Substitutions in a minibinder against the abasic site processing protein of Rhizobium hidalgonense

Target sequence: MPWGPVFNFRSEGRDFSDSQRCLVLASAFFEFTGKRYPKAKHRFTLTDSPMMAIAGLWRDGNGNQPPSFTMVTTRPGPVVARIHDRQVVVLAPRRLADWIYLSGPKSDVLAPLPASSLRVDQVRSGSD

Starting binder, 64 residues: QSLYELEKALVFPPRNKSNPEKVVFVIPGPHKNKRGKLSEKQRKALEKIAELAKSGKFTLESLQ

Structure prediction before any mutation:
Amino acid sequence: MPWGPVFNFRSEGRDFSDSQRCLVLASAFFEFTGKRYPKAKHRFTLTDSPMMAIAGLWRDGNGNQPPSFTMVTTRPGPVVARIHDRQVVVLAPRRLADWIYLSGPKSDVLAPLPASSLRVDQVRSGSD
Amino acid sequence: QSLYELEKALVFPPRNKSNPEKVVFVIPGPHKNKRGKLSEKQRKALEKIAELAKSGKFTLESLQ
């Protein structure tokens, strides 16, 4: 069982030209706050869409491991910044192809969406 | 190969089965050995997803 350390990848200073990119389609992403368990759990959703596309990277499986993916992170936009110091990259609709093909400026493609695009709800209280 | 079949090939089950709050599909982009080329089916799927996202119709139903 090895879940392995599949962590989000920080995007700063990274050249994605030799990477295998993917779109991770999801209804929400989560972040946690608090020093002690259980931590408070926060759910982030788009205000104008039930689904979001998150910039991802993927790897083939082999005889011992299935295919896997991870998500790219960036500095947080204003909504996430109050909760966590990193944010998964939710792609603007016009940038999905730009991520897949690496067309367009990296700083624009991977930028956080405007604050009005995200909603946050605390879905579990923490011990703190 | 349909958009659904490609997407479902990389979906893995949620760990919390009693009340899933999130649906995840993974749409693979080009393999690095193909230097950015997608198959015609993959390209059409990407274009469709981008169109749905731009039009505000990006729902689980529209992906199935």

None of these binders has been made or tested, so all structures and binding effects are predictions.

Candidate 1. F12L/L38I changes binder F12, a strand residue resting on target F69, and L38, a loop residue against target Y101. We expect binding on par with the starting design, which remains the reference. L12 lies against target P67 instead, and I38 still meets Y101. Both side chains stay hydrophobic, which probably makes the exchange easy.

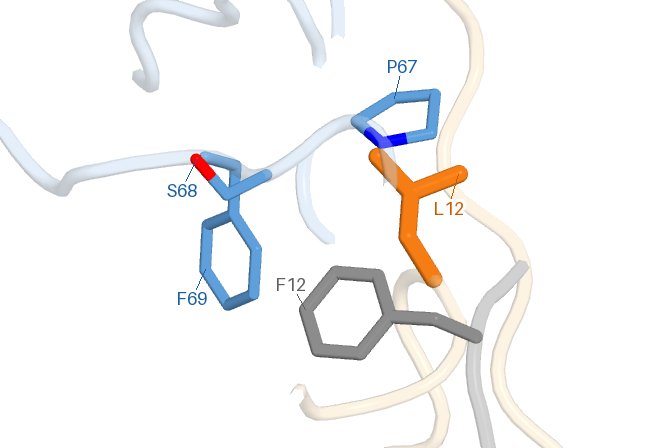
F12L near target P67, S68 and F69, with the old binder laid onto the new pose; in close-ups the old side chain is gray, the new one orange and target residues blue. The close-ups each come from a single predicted structure, whose polar contacts are dashed; a bond that most other predictions lack is treated as absent in the text.

Candidate 2. G29D/R35L alters two binder loop residues: G29 hydrogen-bonds through its backbone to target R21 and W58, while R35 has no lasting contact. The predicted consequence is much worse binding, and the reference stands. The binder cannot be placed reliably on the target. Glycine may allow a close backbone approach that aspartate obstructs, although R35L could contribute.

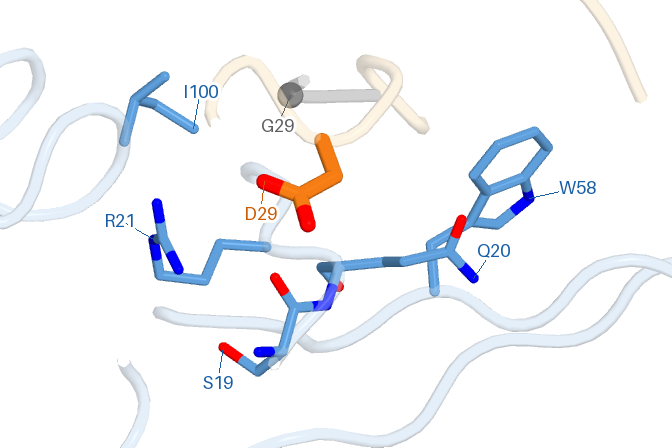
G29D with target Q20, R21, W58 and I100.

Candidate 3. E21D/V24F changes binder E21, a loop residue with no regular partner, and V24, which touches target F69 from the second strand. Judged against the reference, the pair confers no appreciable change in predicted binding and is not kept. D21 is also unengaged, and F24 leans on target A26. This site appears to have room for a ring without gaining from it.

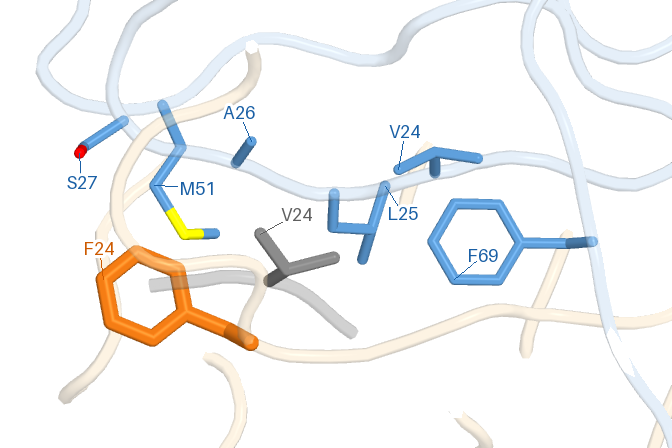
V24F with target V24, A26 and F69.

Candidate 4. V23E/F58L replaces two binder loop residues. V23 makes no consistent contact, whereas F58 covers target M51, M52 and A53 and forms backbone hydrogen bonds with S49 and M51. The pair is predicted to strengthen binding and becomes the reference. E23 stays clear of the target, and L58 keeps only the packing and backbone bond with M51. The contacts do not explain the gain, and neither substitution can be credited alone.

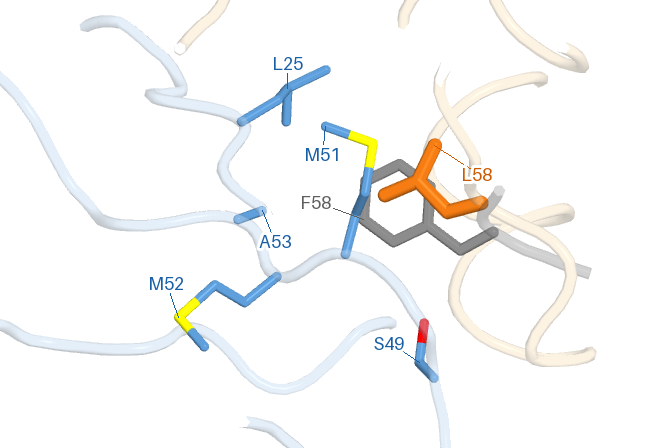
F58L with target S49, M51, M52 and A53.

Candidate 5. I49Y/L58K changes binder I49, a helix residue against target L25, and L58, which holds target M51. Modelled binding trails that of the reference, so both are dropped. The binder shifts: Y49 spreads over target L25, M51, M52, A53 and L96, while K58 disengages. Binder Y4, L52 and T59 gain contacts, but packing on target Q20, A97 and Y101 is reduced. The bulky ring may displace the helix, and a charged lysine is probably a poor partner for methionine.

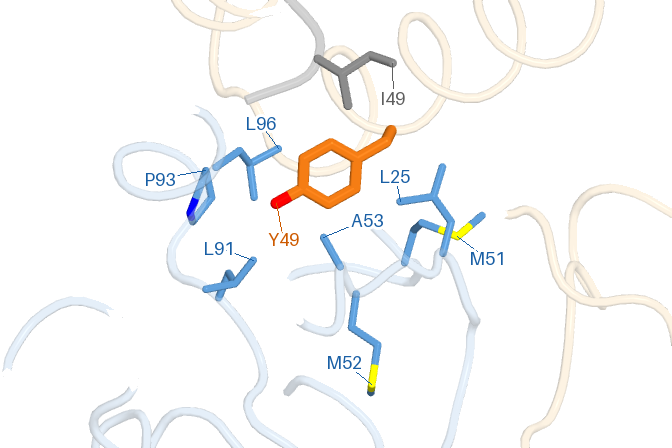
I49Y with target L25, M51, M52, A53 and L96, the old binder laid onto the new pose.

Candidate 6. N19D/G36N affects binder loop residues N19, which has no stable contact, and G36, which grazes target Y101. For this variant we expect binding to match the reference, which is retained. D19 forms a salt bridge with target K41, and N36 a hydrogen bond with target R21. Such exposed polar pairs may do little more than replace interactions with water.

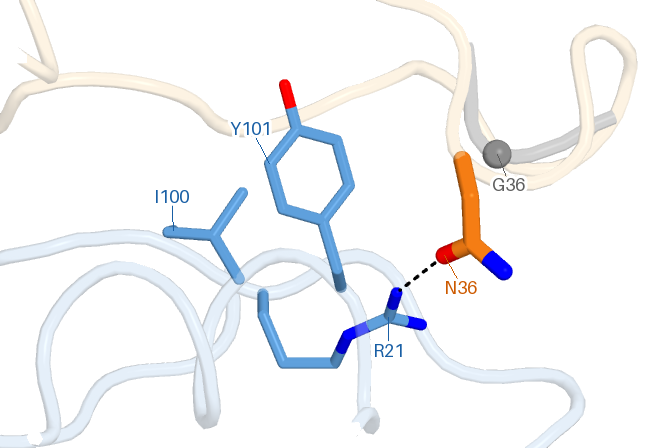
G36N with target R21, I100 and Y101.

Candidate 7. F25L/L58F changes binder F25, whose strand backbone pairs with target L25, and returns L58, beside target M51, to phenylalanine. In the prediction binding worsens, and the pair is set aside. Binder L25 keeps the backbone bond and packs against target L25, while F58 touches target L25, M51, M52 and A53. Binder S2, Y4 and L63 gain contacts, and K54 leaves target P93. As in candidate 4, the broader coverage of F58 does not accompany better predicted binding, though F25L may be responsible here.

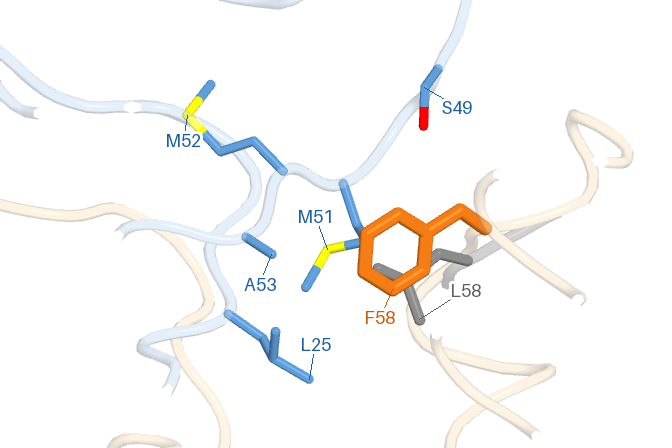
L58F with target L25, M51, M52 and A53.

Candidate 8. R15E/R43Y removes two binder arginines: R15, in a loop and now without a steady partner, and R43, which brushes target Y101 from the helix. Relative to the reference, the pair confers diminished predicted binding and is not adopted. E15 remains unengaged and Y43 settles against Y101. Elsewhere, binder H31 loses its packing with target W58, and K32 its backbone bond to target Q20. Those losses may outweigh the aromatic contact, but their cause is unclear.

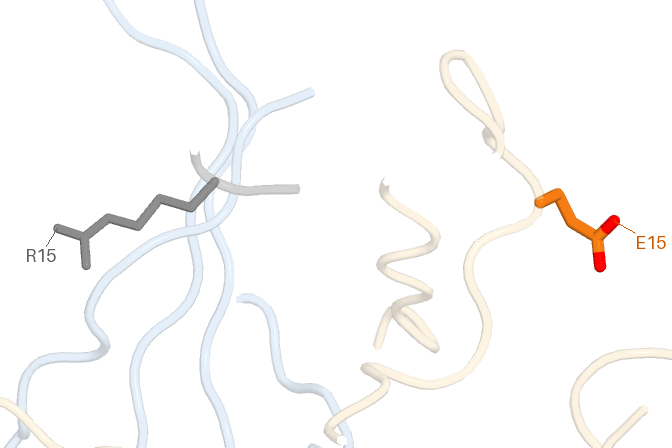
R15E, the old binder laid onto the new pose, with no target residue near enough to draw.

Candidate 9. P13S/P30D replaces two binder loop prolines, P13 with no persistent contact and P30 lying on target I100. This is predicted to weaken binding, leaving the reference unchanged. Neither new residue engages the target. Binder H31 loses its hydrogen bond to target D60, and K32 lets go of target Q20. P30 plausibly both covers a nonpolar spot and stiffens the loop that presents these neighbors.

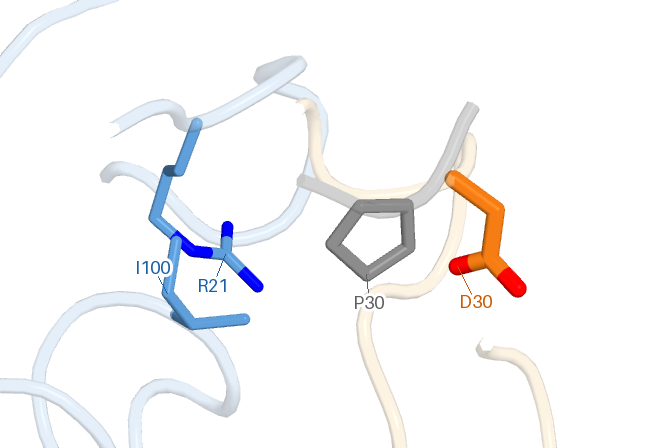
P30D with target R21 and I100.

Candidate 10. G29V/I49Y changes binder G29, backbone-bonded to target R21, and I49, in contact with target L25. Computed binding falls far behind the reference, and the pair is discarded. No dependable bound arrangement emerges. I49Y still allowed docking in candidate 5, so suspicion falls on G29V. Together with candidate 2, this suggests that position 29 has little tolerance for a side chain, whether charged or nonpolar.

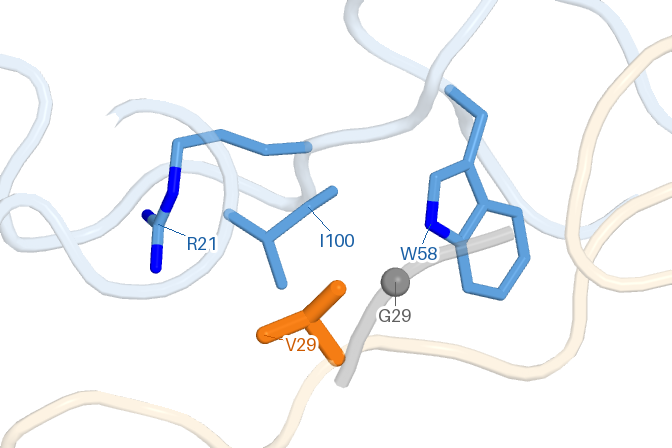
G29V with target R21, W58 and I100.

Candidate 11. K22E/L58M reverses the charge of binder K22, a loop residue with no fixed partner, and replaces L58 at target M51. We expect stronger binding, and this variant becomes the reference. The binder shifts, with E22 lying on target F30 and forming a salt bridge with K41. M58 reaches target L25, M51 and M52. Binder E21 also gains a salt bridge with target R43, and F12 meets target W3. Charge complementarity and a flexible hydrophobic side chain could both help; their shares cannot be separated.

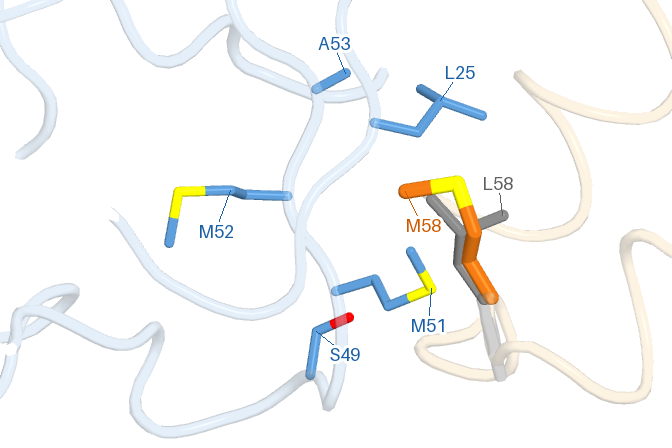
L58M with target L25, M51 and M52.

Candidate 12. I49W/A53L enlarges two binder helix residues, I49 against target L25 and A53 against target P93. The modelled consequence is poorer binding, and neither is kept. W49 only skims target L96, while L53 contacts target M51, M52 and L96 and bonds to S49 through its backbone. Binder L46 and A50 gain contacts, but I27 loses packing with target L23, H31 its bond to Q20, and M58 its contact with M52. The extra bulk probably unseats neighboring parts of the interface.

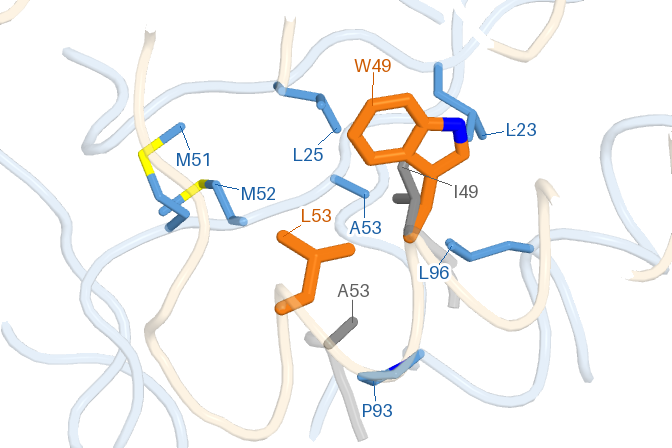
I49W/A53L with target L25, M51, M52, P93 and L96.

Candidate 13. P28F/L38Q changes binder P28, a strand residue on target W58, and L38, next to target Y101. Compared with the reference, the pair lowers predicted binding and is dropped. F28 keeps W58 and adds target P67, but Q38 loses Y101. Binder V26 gains target V24, I27 stops packing with target L23, and I49 moves from target L25 to L96. Polar glutamine may suit the tyrosine ring less than leucine or isoleucine does, and F28 may disturb the strand.

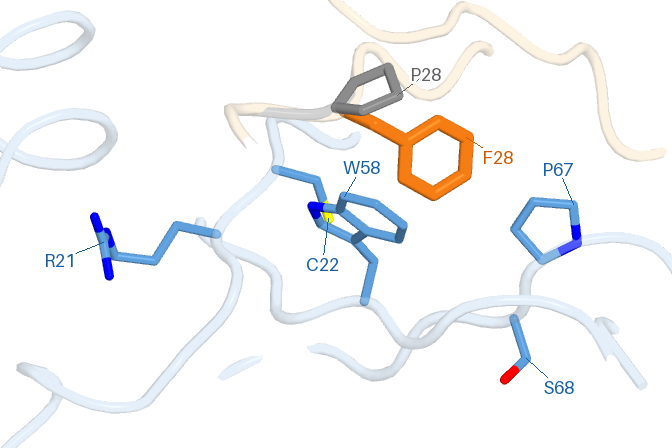
P28F with target W58 and P67.

Candidate 14. P13H/V24W replaces binder P13, now touching target W3, and V24, which contacts target V24 and F69. The pair is predicted to leave binding about the same, so the reference holds. H13 makes only glancing contact with target W3 and G4, while W24 extends across target P5, V24, F69 and M71. Position 24 again accepts a ring, though any benefit could be offset at position 13.

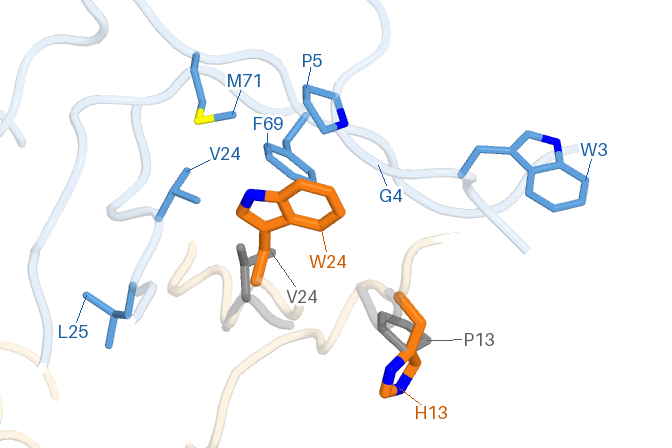
P13H/V24W with target W3, G4, P5, V24, F69 and M71.

Candidate 15. I27L/P28L changes adjacent binder strand residues. I27 pairs its backbone with target L23 and touches L23 and L25, and P28 rests on target W58. Predicted binding surpasses that of the reference, and both substitutions are carried forward. L27 keeps the bond and packing with L23 but not the L25 contact, and L28 stays on W58. No new partner explains the gain. The leucines may fit more closely, or removing proline may relax the strand.

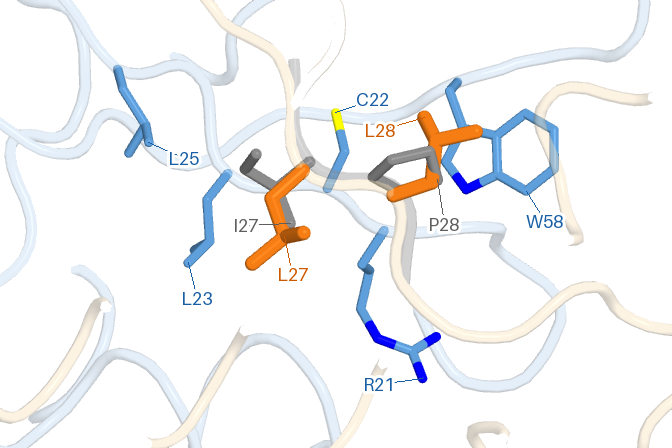
I27L/P28L with target L23, L25 and W58.

Candidate 16. A50T/L60P alters binder A50, a helix residue just reaching target L96, and L60, a loop residue on target M51. We expect binding comparable to the reference, which stays in place. T50 lightly touches target P93 and L96, and P60 preserves the M51 contact. Binder F25 and L46 gain target M51 and L96, respectively. Both substituted sites seem peripheral enough to accept modest changes in shape.

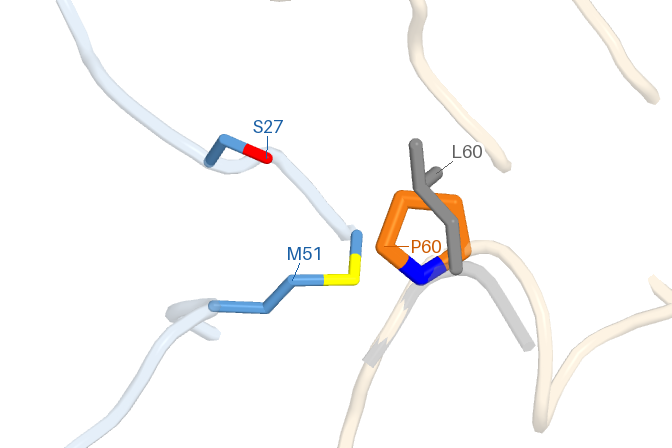
L60P with target S27 and M51.

Candidate 17. L27E/L46F changes binder L27, paired with target L23, and L46, which sits against target A97, I100 and Y101 from the helix. Computed binding deteriorates sharply, and the pair is rejected. The binder docks differently, with E27 disengaged and F46 on target L25. Burying a carboxylate against L23 would be costly, which may explain the loss of the strand contact.

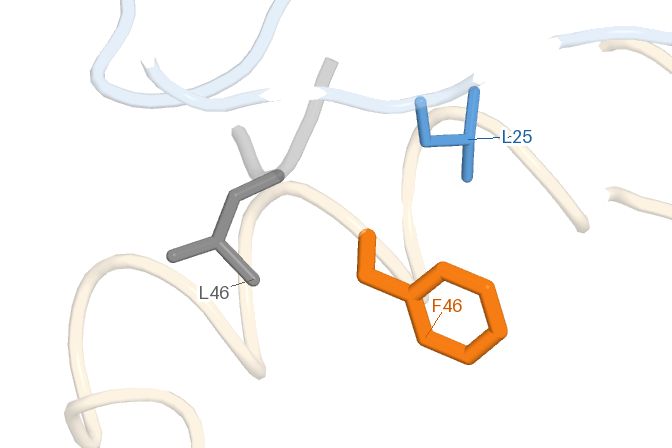
L46F with target L25, the old binder laid onto the new pose.

Candidate 18. L46F/M58I again replaces binder L46, at target A97, I100 and Y101, this time with M58, which spans target L25, M51 and M52. Judged against the reference, predicted binding is diminished, and neither is retained. F46 touches target L23 and I100, giving up A97 and Y101, and I58 reaches only M51. Either could fit less well. The decline is smaller than in candidate 17, which points to L27E as a major factor there.

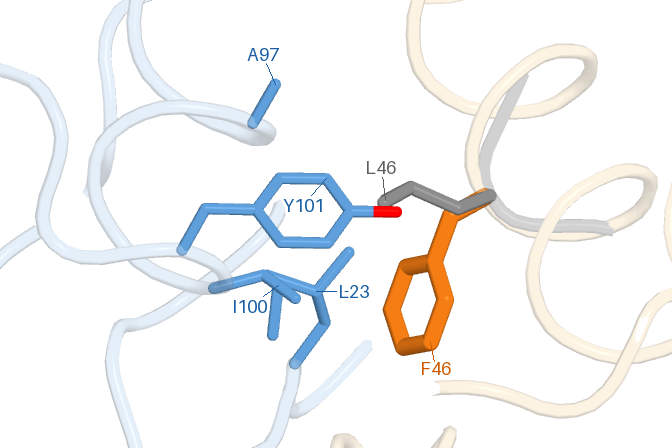
L46F with target L23, A97, I100 and Y101.

Candidate 19. Y4N/A50E changes binder Y4, a loop residue without a lasting contact, and A50, at the edge of target L96. The pair is predicted to leave binding essentially unchanged and is not taken up. N4 stays unengaged, and E50 only brushes target P93, R94, L96 and A97. It forms no salt bridge with R94, consistent with a position on the rim.

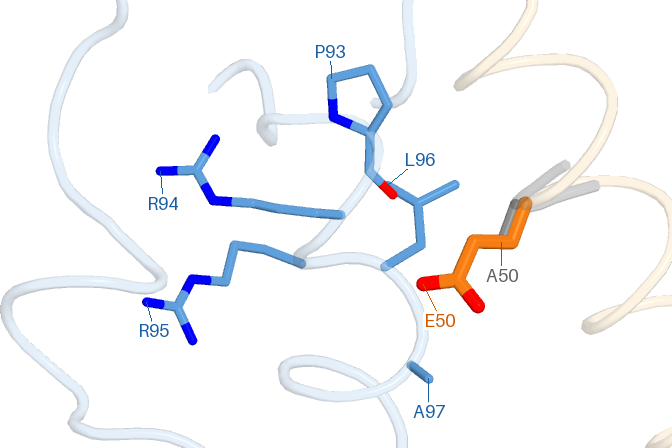
A50E with target P93, R94, L96 and A97.

The best design is candidate 15, which carries K22E/V23E/I27L/P28L/F58M relative to the start. Its predicted binding is far better, and its interface is modelled with confidence.

Final binder: QSLYELEKALVFPPRNKSNPEEEVFVLLGPHKNKRGKLSEKQRKALEKIAELAKSGKMTLESLQ

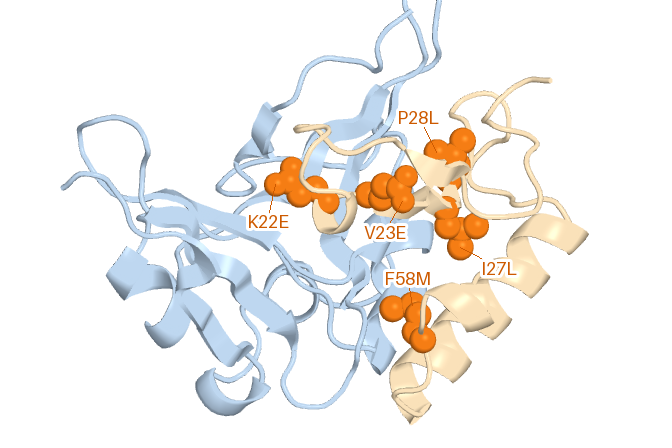
The final complex, with the target pale blue, the binder pale orange and side chains that differ from the start as orange spheres.

The predictions favor a binder that runs a strand along target R21 to L25, with backbone hydrogen bonds from binder positions 25, 27 and 29. Hydrophobic side chains support it: F25 on target L25, V26 on C22 and F69, L27 on L23, and L28 on W58. Glycine is preferred at binder 29, followed by P30 and the polar loop residues H31 and K32, which hold target Q20 and, through H31, D60.

Beside the strand, the models favor moderately sized aliphatic residues: binder L38 and L46 at the target surface formed by A97, I100 and Y101, and I49 at target L25. Small A53 suits target P93, and flexible M58 suits the patch around target M51. Glutamates at binder 21 and 22 complement target R43 and K41. Binder positions 24, 50 and 60 appear more permissive.

The predictions argue against a side chain at binder 29, charge at 27, 30 or 58, a polar residue at 38, and aromatic bulk at 46 or 49. Because every substitution was made in a pair, these preferences are inferences. Extra contacts often bring no predicted gain, particularly when the existing strand and loop contacts are lost in exchange.